The target is the sulfur relay protein DsrH from Thalassotalea.

Target sequence: MSTLHLIRGSALNNNFDHYQSLVSVDDDVILMDDGCYNVNILWLATLSTNRIFVVTEHMQARGLTVPEGVMEITAKQLPKQLFKHTNNITWT

Starting minibinder: MRRFIFIADSPEQLEKLAEEFLEMLRELAKDDPKFREEIKRRARRAVMTIERKGGKYILTIDIPDD

Computed backbone of the complex, before any changes:
Amino acid sequence: MSTLHLIRGSALNNNFDHYQSLVSVDDDVILMDDGCYNVNILWLATLSTNRIFVVTEHMQARGLTVPEGVMEITAKQLPKQLFKHTNNITWT
Amino acid sequence: MRRFIFIADSPEQLEKLAEEFLEMLRELAKDDPKFREEIKRRARRAVMTIERKGGKYILTIDIPDD
């Protein structure tokens, strides 16, 4: 069983302390909207999974650079991700 | 069974997340008649719950398998 995590908010503005324990090694993490700001935060390196994605258009809108080890998807591809896992959690 | 969980700071934010979710389903259904019929059939049996935990509002949508 695997989960898709949609992160729409920044860890700087939210208490994500319990979030790390909910992410398993088989999970996907998509950073979108203001969640894209998490690419610059050490918090990202504490996650159990290395399957971390950002939404290209949302990164570009914020002037952010995609770091090494982080993958990209387009906004058009985002709906297609919703049914690839049995569970989805959207964090704001 | 597929489960979609939305965690937000207010009921208004949950409503916006649910609307965006429905729009994404419409996008998937737009050019995929097979998906459109599948989701129509399954969504009739969907279960939605809302709860409040620790200052957050949590919406859970369970869409059962056929």

All structures and effects on binding described here are inferred by computation rather than measured.

The first variant changes the binder's methionine 24 to tryptophan and is predicted to bind better than the starting design. From the first helix, methionine lies against the target's Leu78, Pro79 and Leu82. Tryptophan keeps those contacts and also reaches Leu6 and Met32, so its broad ring probably helps by covering more hydrophobic surface. This variant becomes the template, the design that receives new mutations until another outranks it.

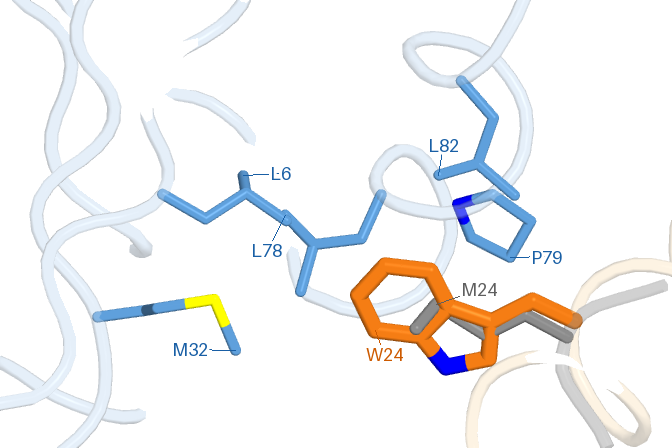
Methionine 24 (gray) to tryptophan (orange), with the target's Leu6, Met32, Leu78, Pro79 and Leu82 in blue. These views use one predicted model apiece and draw its polar contacts as dashes; the description keeps to bonds found in a majority of the models.

Changing phenylalanine 4 to leucine and leucine 17 to aspartate lowers predicted affinity. On the binder's first strand, position 4 keeps the target's Asn88 but loses Leu82 and Phe83. On the first helix, aspartate hydrogen-bonds to the target's Thr92 but gives up leucine's contacts with Arg8 and Thr90. The binder also shifts its pose. Both mutations remove nonpolar packing, and either could be responsible.

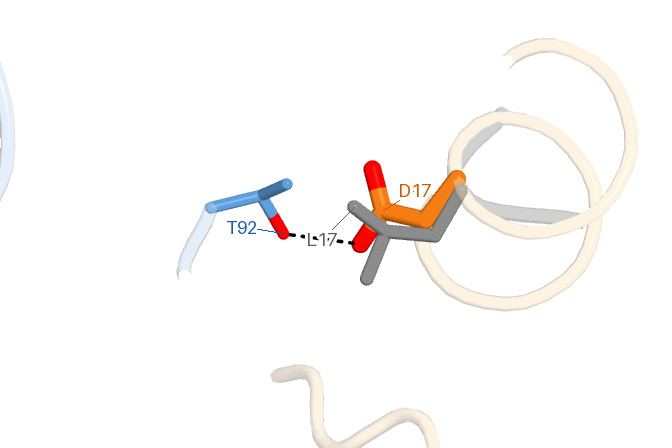
Leucine 17 to aspartate beside the target's Thr92, with the old binder laid onto the new pose.

A variant with arginine 3 to glutamine and alanine 8 to glycine scores far below the template. Position 3 bonds to the target's Thr86 and Asn88 through its backbone, which glutamine preserves. Glycine loses a faint contact with the target's Thr92, and the binder's Phe4, Ile7 and Leu17 each lose some packing. Flexible glycine may loosen the strand, though its effect cannot be separated from that of glutamine.

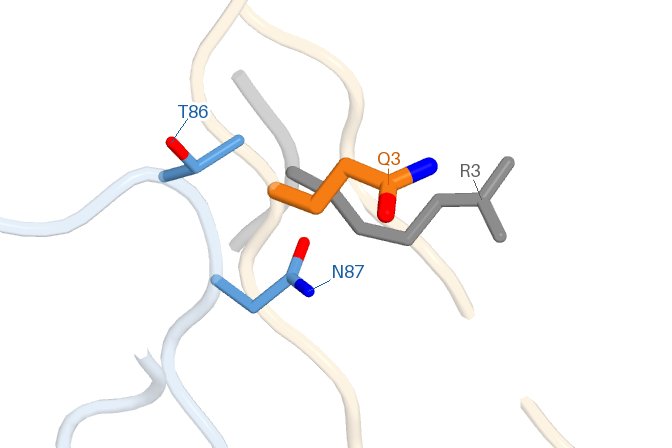
Arginine 3 to glutamine, with the target's Thr86 and Asn87.

Mutating glutamate 20 to aspartate is computed to be unfavorable. Either acid forms a salt bridge from the first helix to the target's Arg8, but with aspartate, the binder's Lys16 sits close to that arginine too. The shorter side chain may make a poorer bridge, and the neighboring positive charges may repel.

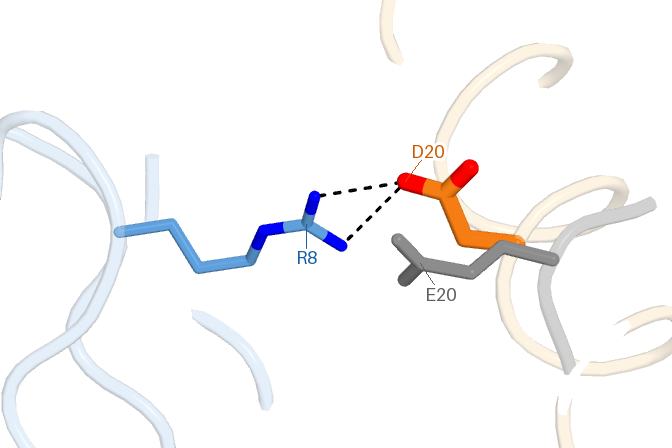
Glutamate 20 to aspartate, opposite the target's Arg8.

With aspartate 9 to asparagine and lysine 16 to arginine, predicted affinity is higher. Loop position 9, which only grazed the target's Thr92, now brushes Asn14 as well, and the binder's Gln13 settles against Thr92. Position 16, in the first helix, has no lasting target contact before or after. These small changes do not clearly explain the gain. Both mutations join the template.

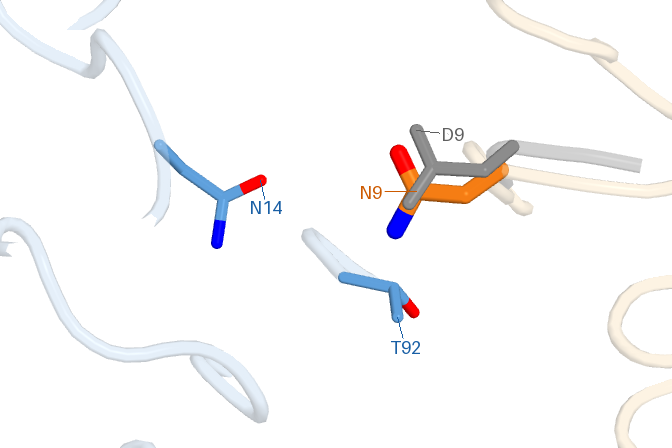
Aspartate 9 to asparagine, near the target's Asn14 and Thr92.

Pairing phenylalanine 6 to leucine with glutamate 20 to aspartate gives a variant that ranks worse. The aromatic ring on the first strand rested on the target's Thr90, which leucine hardly reaches. The salt bridge to the target's Arg8 survives, but the binder's Phe21 loses the target's Leu82. Since aspartate was already unfavorable alone, leucine's share is uncertain.

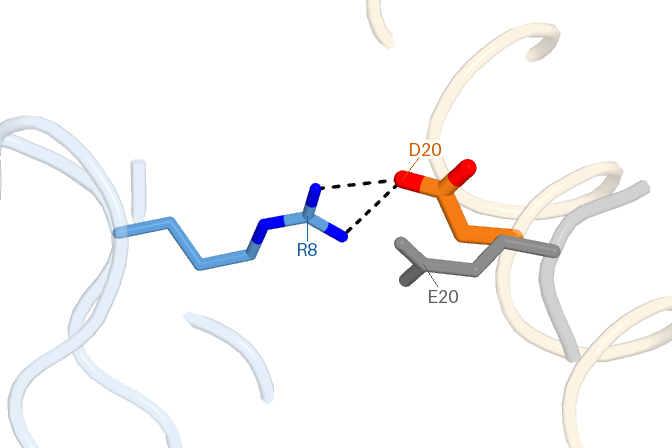
Glutamate 20 to aspartate in this variant, with the target's Arg8.

The combination of leucine 25 to alanine and glutamate 27 to methionine is predicted to bind worse. These first-helix positions still touch the target's Phe83 and Pro79, respectively. Nearby, the binder's Phe21 gains contact with Phe83, while its Trp24 loses the target's Leu78. Alanine may leave a gap that its neighbors rearrange to fill.

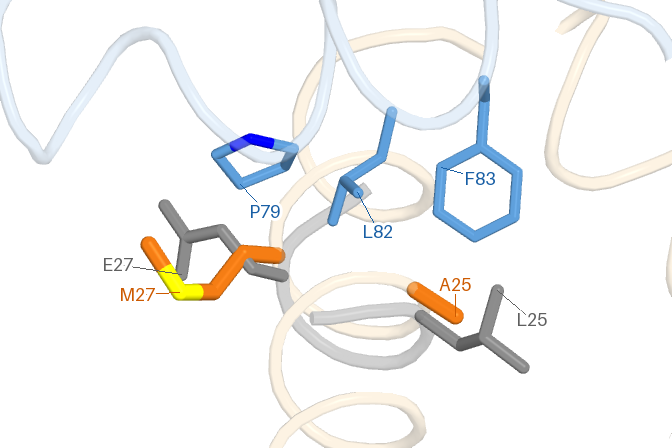
Leucine 25 to alanine and glutamate 27 to methionine, with the target's Pro79, Leu82 and Phe83.

On its own, glutamate 27 to glutamine scores below the template. Glutamate lies against the target's Pro79, whereas glutamine only skims it. The two side chains are similar in size, so the cost may come from that looser contact or from the lost charge.

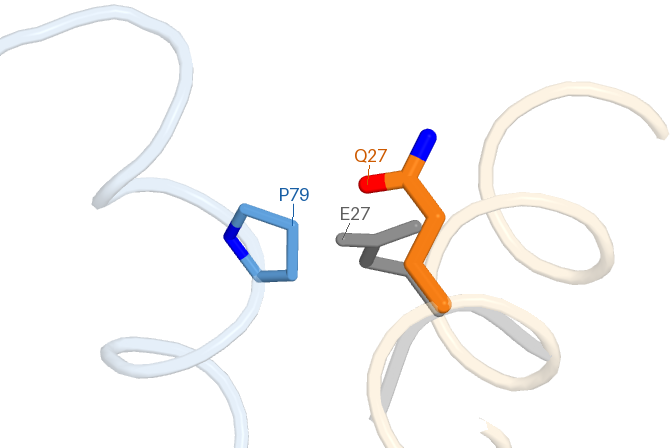
Glutamate 27 to glutamine, next to the target's Pro79.

Together, methionine 1 to glycine, glutamate 27 to methionine and glutamate 38 to serine are computed to be favorable. Position 1 stays in faint contact with the target's Thr86, and position 38, in the second helix, has no stable target contact either way. Methionine 27 takes over the packing on the target's Pro79, and a nonpolar side chain plausibly suits that ring. Still, no mutation is isolated, and the contacts show no clear gain: the binder's Trp24 loses the target's Leu6, and its Lys56 loses hydrogen bonds to the target. All three mutations enter the template.

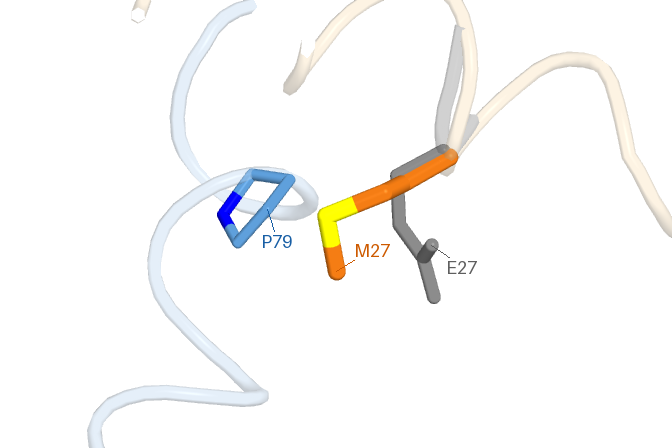
Glutamate 27 to methionine, beside the target's Pro79.

Predicted affinity is lower with arginine 2 to lysine, asparagine 9 to serine and leucine 25 to serine. Lysine keeps the hydrogen bond to the backbone of the target's Phe83 and adds one to His85, though it loses the packing on Thr86. Position 9 changes little. Serine 25 scarcely reaches Phe83, and the binder's Ile39 loses that ring too. As with alanine 25, a small side chain may leave this hydrophobic spot poorly covered.

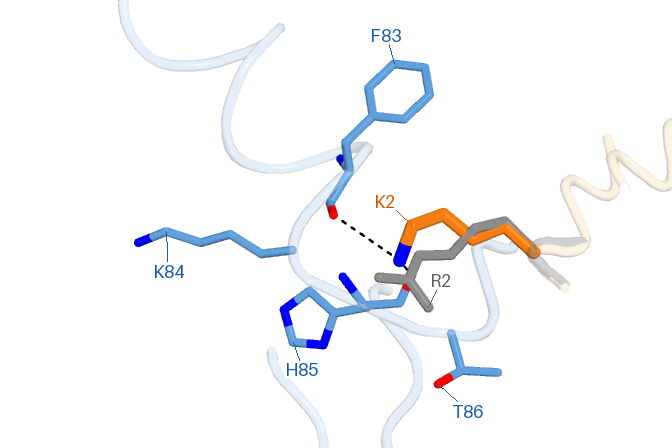
Arginine 2 to lysine, with the target's Phe83, Lys84, His85 and Thr86.

The single mutation of phenylalanine 4 to methionine ranks far worse. Like leucine earlier, methionine keeps the target's Asn88 but loses Leu82 and Phe83. The binder's Phe6, Phe21 and Trp24 also change their contacts. A flat, rigid ring at position 4 appears both to cover the target and to organize the surrounding side chains.

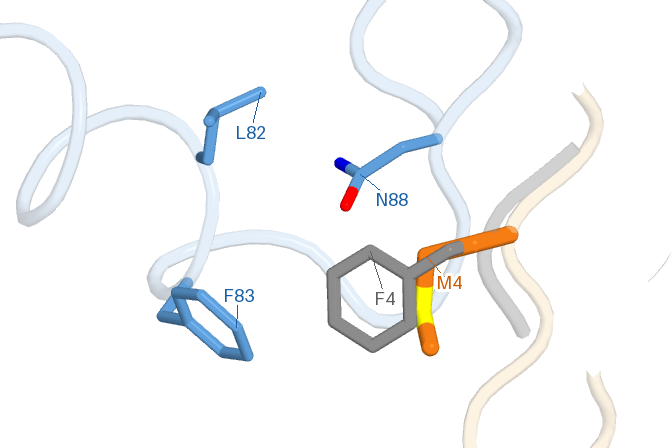
Phenylalanine 4 to methionine, with the target's Leu82, Phe83 and Asn88.

Changing tryptophan 24 to isoleucine is computed to be strongly unfavorable. Isoleucine holds on to the target's Pro79 and Leu82 but falls short of Met32 and Leu78. Given that methionine also ranks below tryptophan, this site seems to need size and reach as well as hydrophobicity.

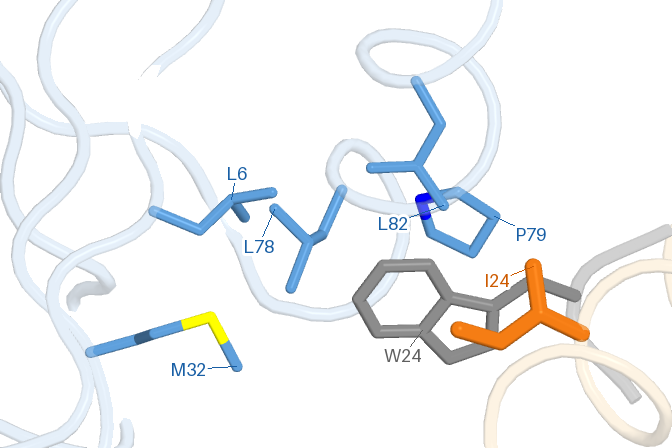
Tryptophan 24 to isoleucine, among the target's Leu6, Met32, Leu78, Pro79 and Leu82.

A variant carrying phenylalanine 4 to alanine, glutamate 20 to alanine and leucine 28 to phenylalanine scores far below the template. It cannot be placed reliably on the target, so its contacts are unknown. The mutations remove the ring that met the target's Leu82 and Phe83 and the acid that paired with Arg8, while adding bulk where leucine met Pro79, Lys80 and Phe83. Any of these could contribute.

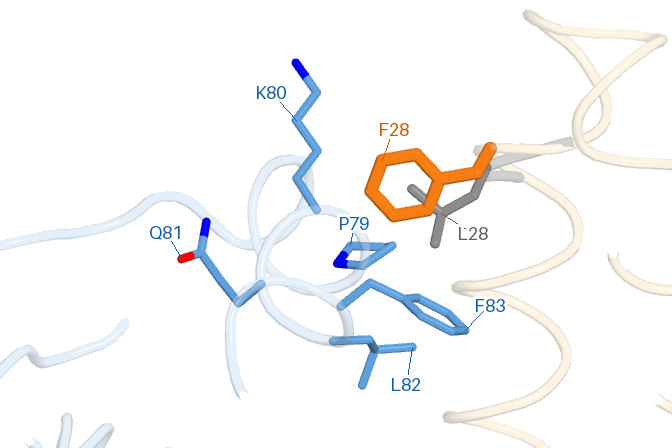
Leucine 28 to phenylalanine, with the variant laid onto the earlier design's pose beside the target's Pro79 through Phe83.

Predicted affinity is far lower with phenylalanine 6 to histidine, isoleucine 7 to phenylalanine and tryptophan 24 to leucine. Again, no trustworthy pose emerges. In the template, positions 6 and 7 rest on the target's Thr90 and Trp91. Leucine 24 probably lacks tryptophan's reach, and the strand mutations may disturb the fit further.

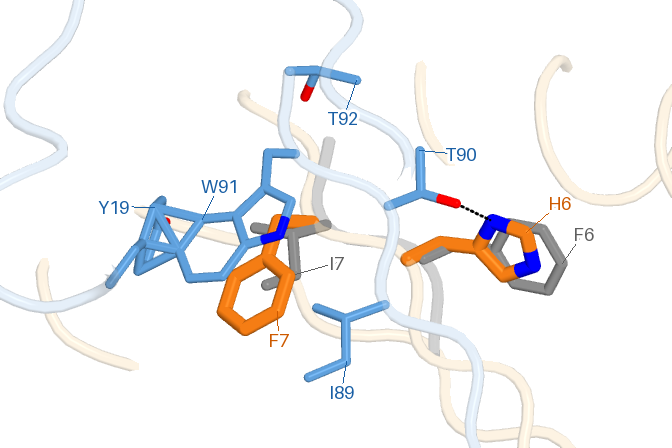
Isoleucine 7 to phenylalanine and phenylalanine 6 to histidine, with the target's Tyr19 and Ile89 through Thr92.

With arginine 3 to glutamate and leucine 17 to tyrosine, the design is predicted to bind much worse. The backbone bonds at position 3 persist. Tyrosine still touches the target's Arg8 and Thr90 and now hydrogen-bonds to Thr92, but the binder's Gln13 loses its hold on Thr92. The larger ring may crowd this corner. Arginine 3 could also matter in ways the contacts miss, since both variants that replace it rank far worse.

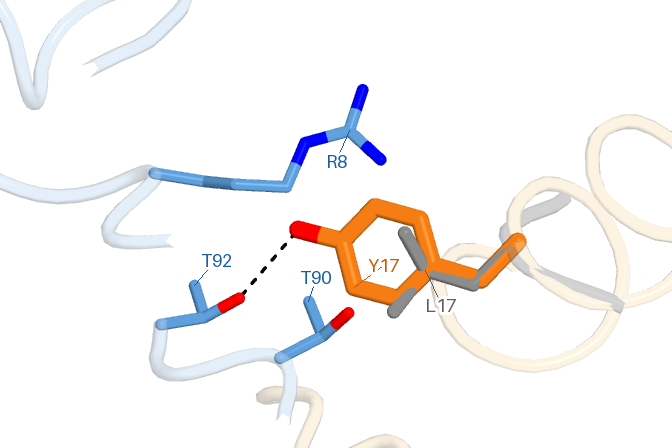
Leucine 17 to tyrosine, with the target's Arg8, Thr90 and Thr92.

Mutating isoleucine 5 to glutamate and phenylalanine 6 to isoleucine yields a variant that ranks far worse. Glutamate keeps the backbone bonds to the target's Asn88 and Thr90 but puts a charge against nonpolar Ile89. Isoleucine 6 makes only glancing contact with Thr90, and the binder's Ile7 loses a backbone bond to the target's Thr92. Poorer side-chain fit may be weakening the strand pairing.

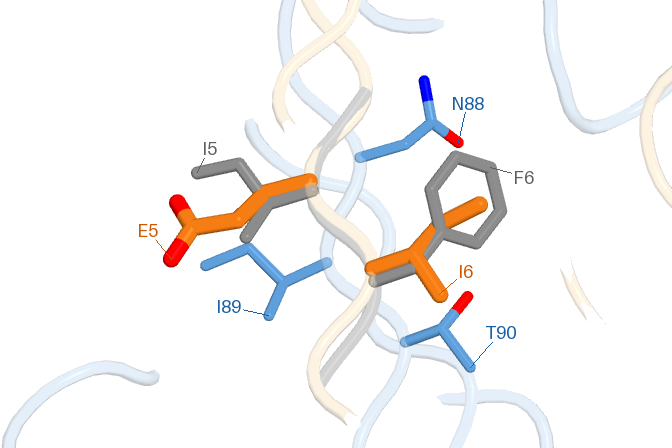
Isoleucine 5 to glutamate and phenylalanine 6 to isoleucine, along the target's Asn88, Ile89 and Thr90.

The pair phenylalanine 21 to tryptophan and tryptophan 24 to aspartate is computed to be very unfavorable. Despite its size, tryptophan 21 has less contact with the target's Leu82 than phenylalanine had. Aspartate 24 loses the target's Met32 and Leu78 and sets a charge against Pro79 and Leu82, where shedding water is likely to be costly.

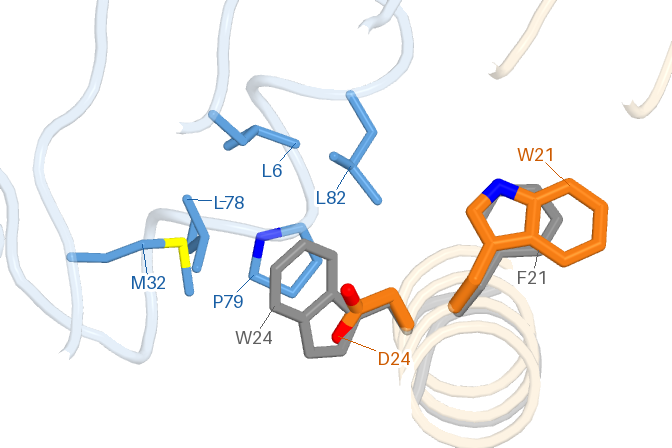
Tryptophan 24 to aspartate and phenylalanine 21 to tryptophan, with the target's Leu6, Met32, Leu78, Pro79 and Leu82.

A variant with arginine 2 to lysine, phenylalanine 6 to valine and arginine 42 to lysine scores far below the template. Lysine 2 again trades packing on the target's Thr86 for a hydrogen bond to the backbone of His85, and position 42, in the second helix, loses a marginal contact with Phe83. Valine still touches the target's Thr90, but the binder's Leu17 no longer does. Thinner packing there may contribute, though the contacts hardly explain so large a drop.

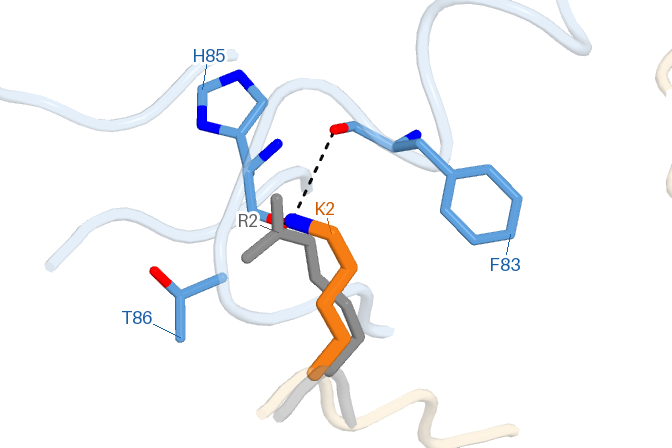
Arginine 2 to lysine, near the target's Phe83, His85 and Thr86.

The best design overall is the current template, which is predicted to bind far better than the start and has a confidently modelled interface. It carries methionine 1 to glycine, aspartate 9 to asparagine, lysine 16 to arginine, methionine 24 to tryptophan, glutamate 27 to methionine and glutamate 38 to serine.

Final sequence: GRRFIFIANSPEQLERLAEEFLEWLRMLAKDDPKFRESIKRRARRAVMTIERKGGKYILTIDIPDD

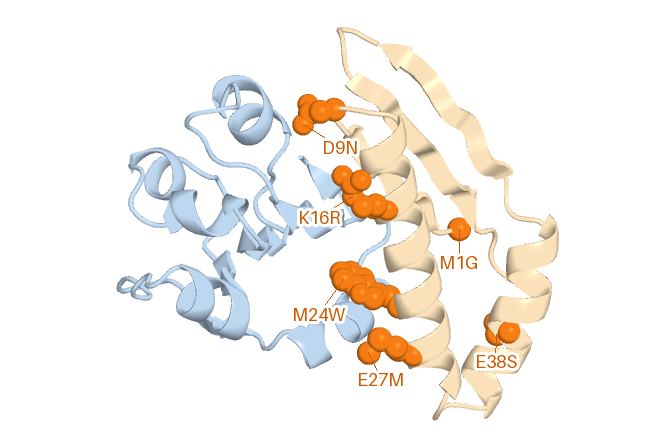
The final complex, with the target in pale blue, the binder in pale orange and the side chains that differ from the start as orange spheres.

Against DsrH, the predictions favor a binder strand whose positions 3, 5 and 7 pair backbone to backbone with the target's stretch from Thr86 to Thr92. On that strand, the clearest preference is for phenylalanine at 4, against the target's Leu82 and Phe83. Arginine at 2 and 3, isoleucine at 5 and 7, and phenylalanine at 6 also look worth keeping, although that evidence comes from combined mutations.

On the binder's first helix, they favor tryptophan at 24, spanning the target's Met32, Leu78, Pro79 and Leu82, and glutamate over aspartate at 20 for the salt bridge to Arg8. Hydrophobic side chains complete the modelled interface: the binder's Leu17 meets the target's Thr90, its Phe21 meets Leu82, its Met27 meets Pro79, and its Leu25, Leu28, Phe35 and Ile39 surround Phe83. The predictions argue against shrinking positions 4, 6, 24 or 25 and against placing acids at the nonpolar sites 5, 17 or 24. Extra bulk is favored at 24, where it reaches new target surface, whereas the variants with larger rings at 17, 21 or 28, each alongside other mutations, rank far worse.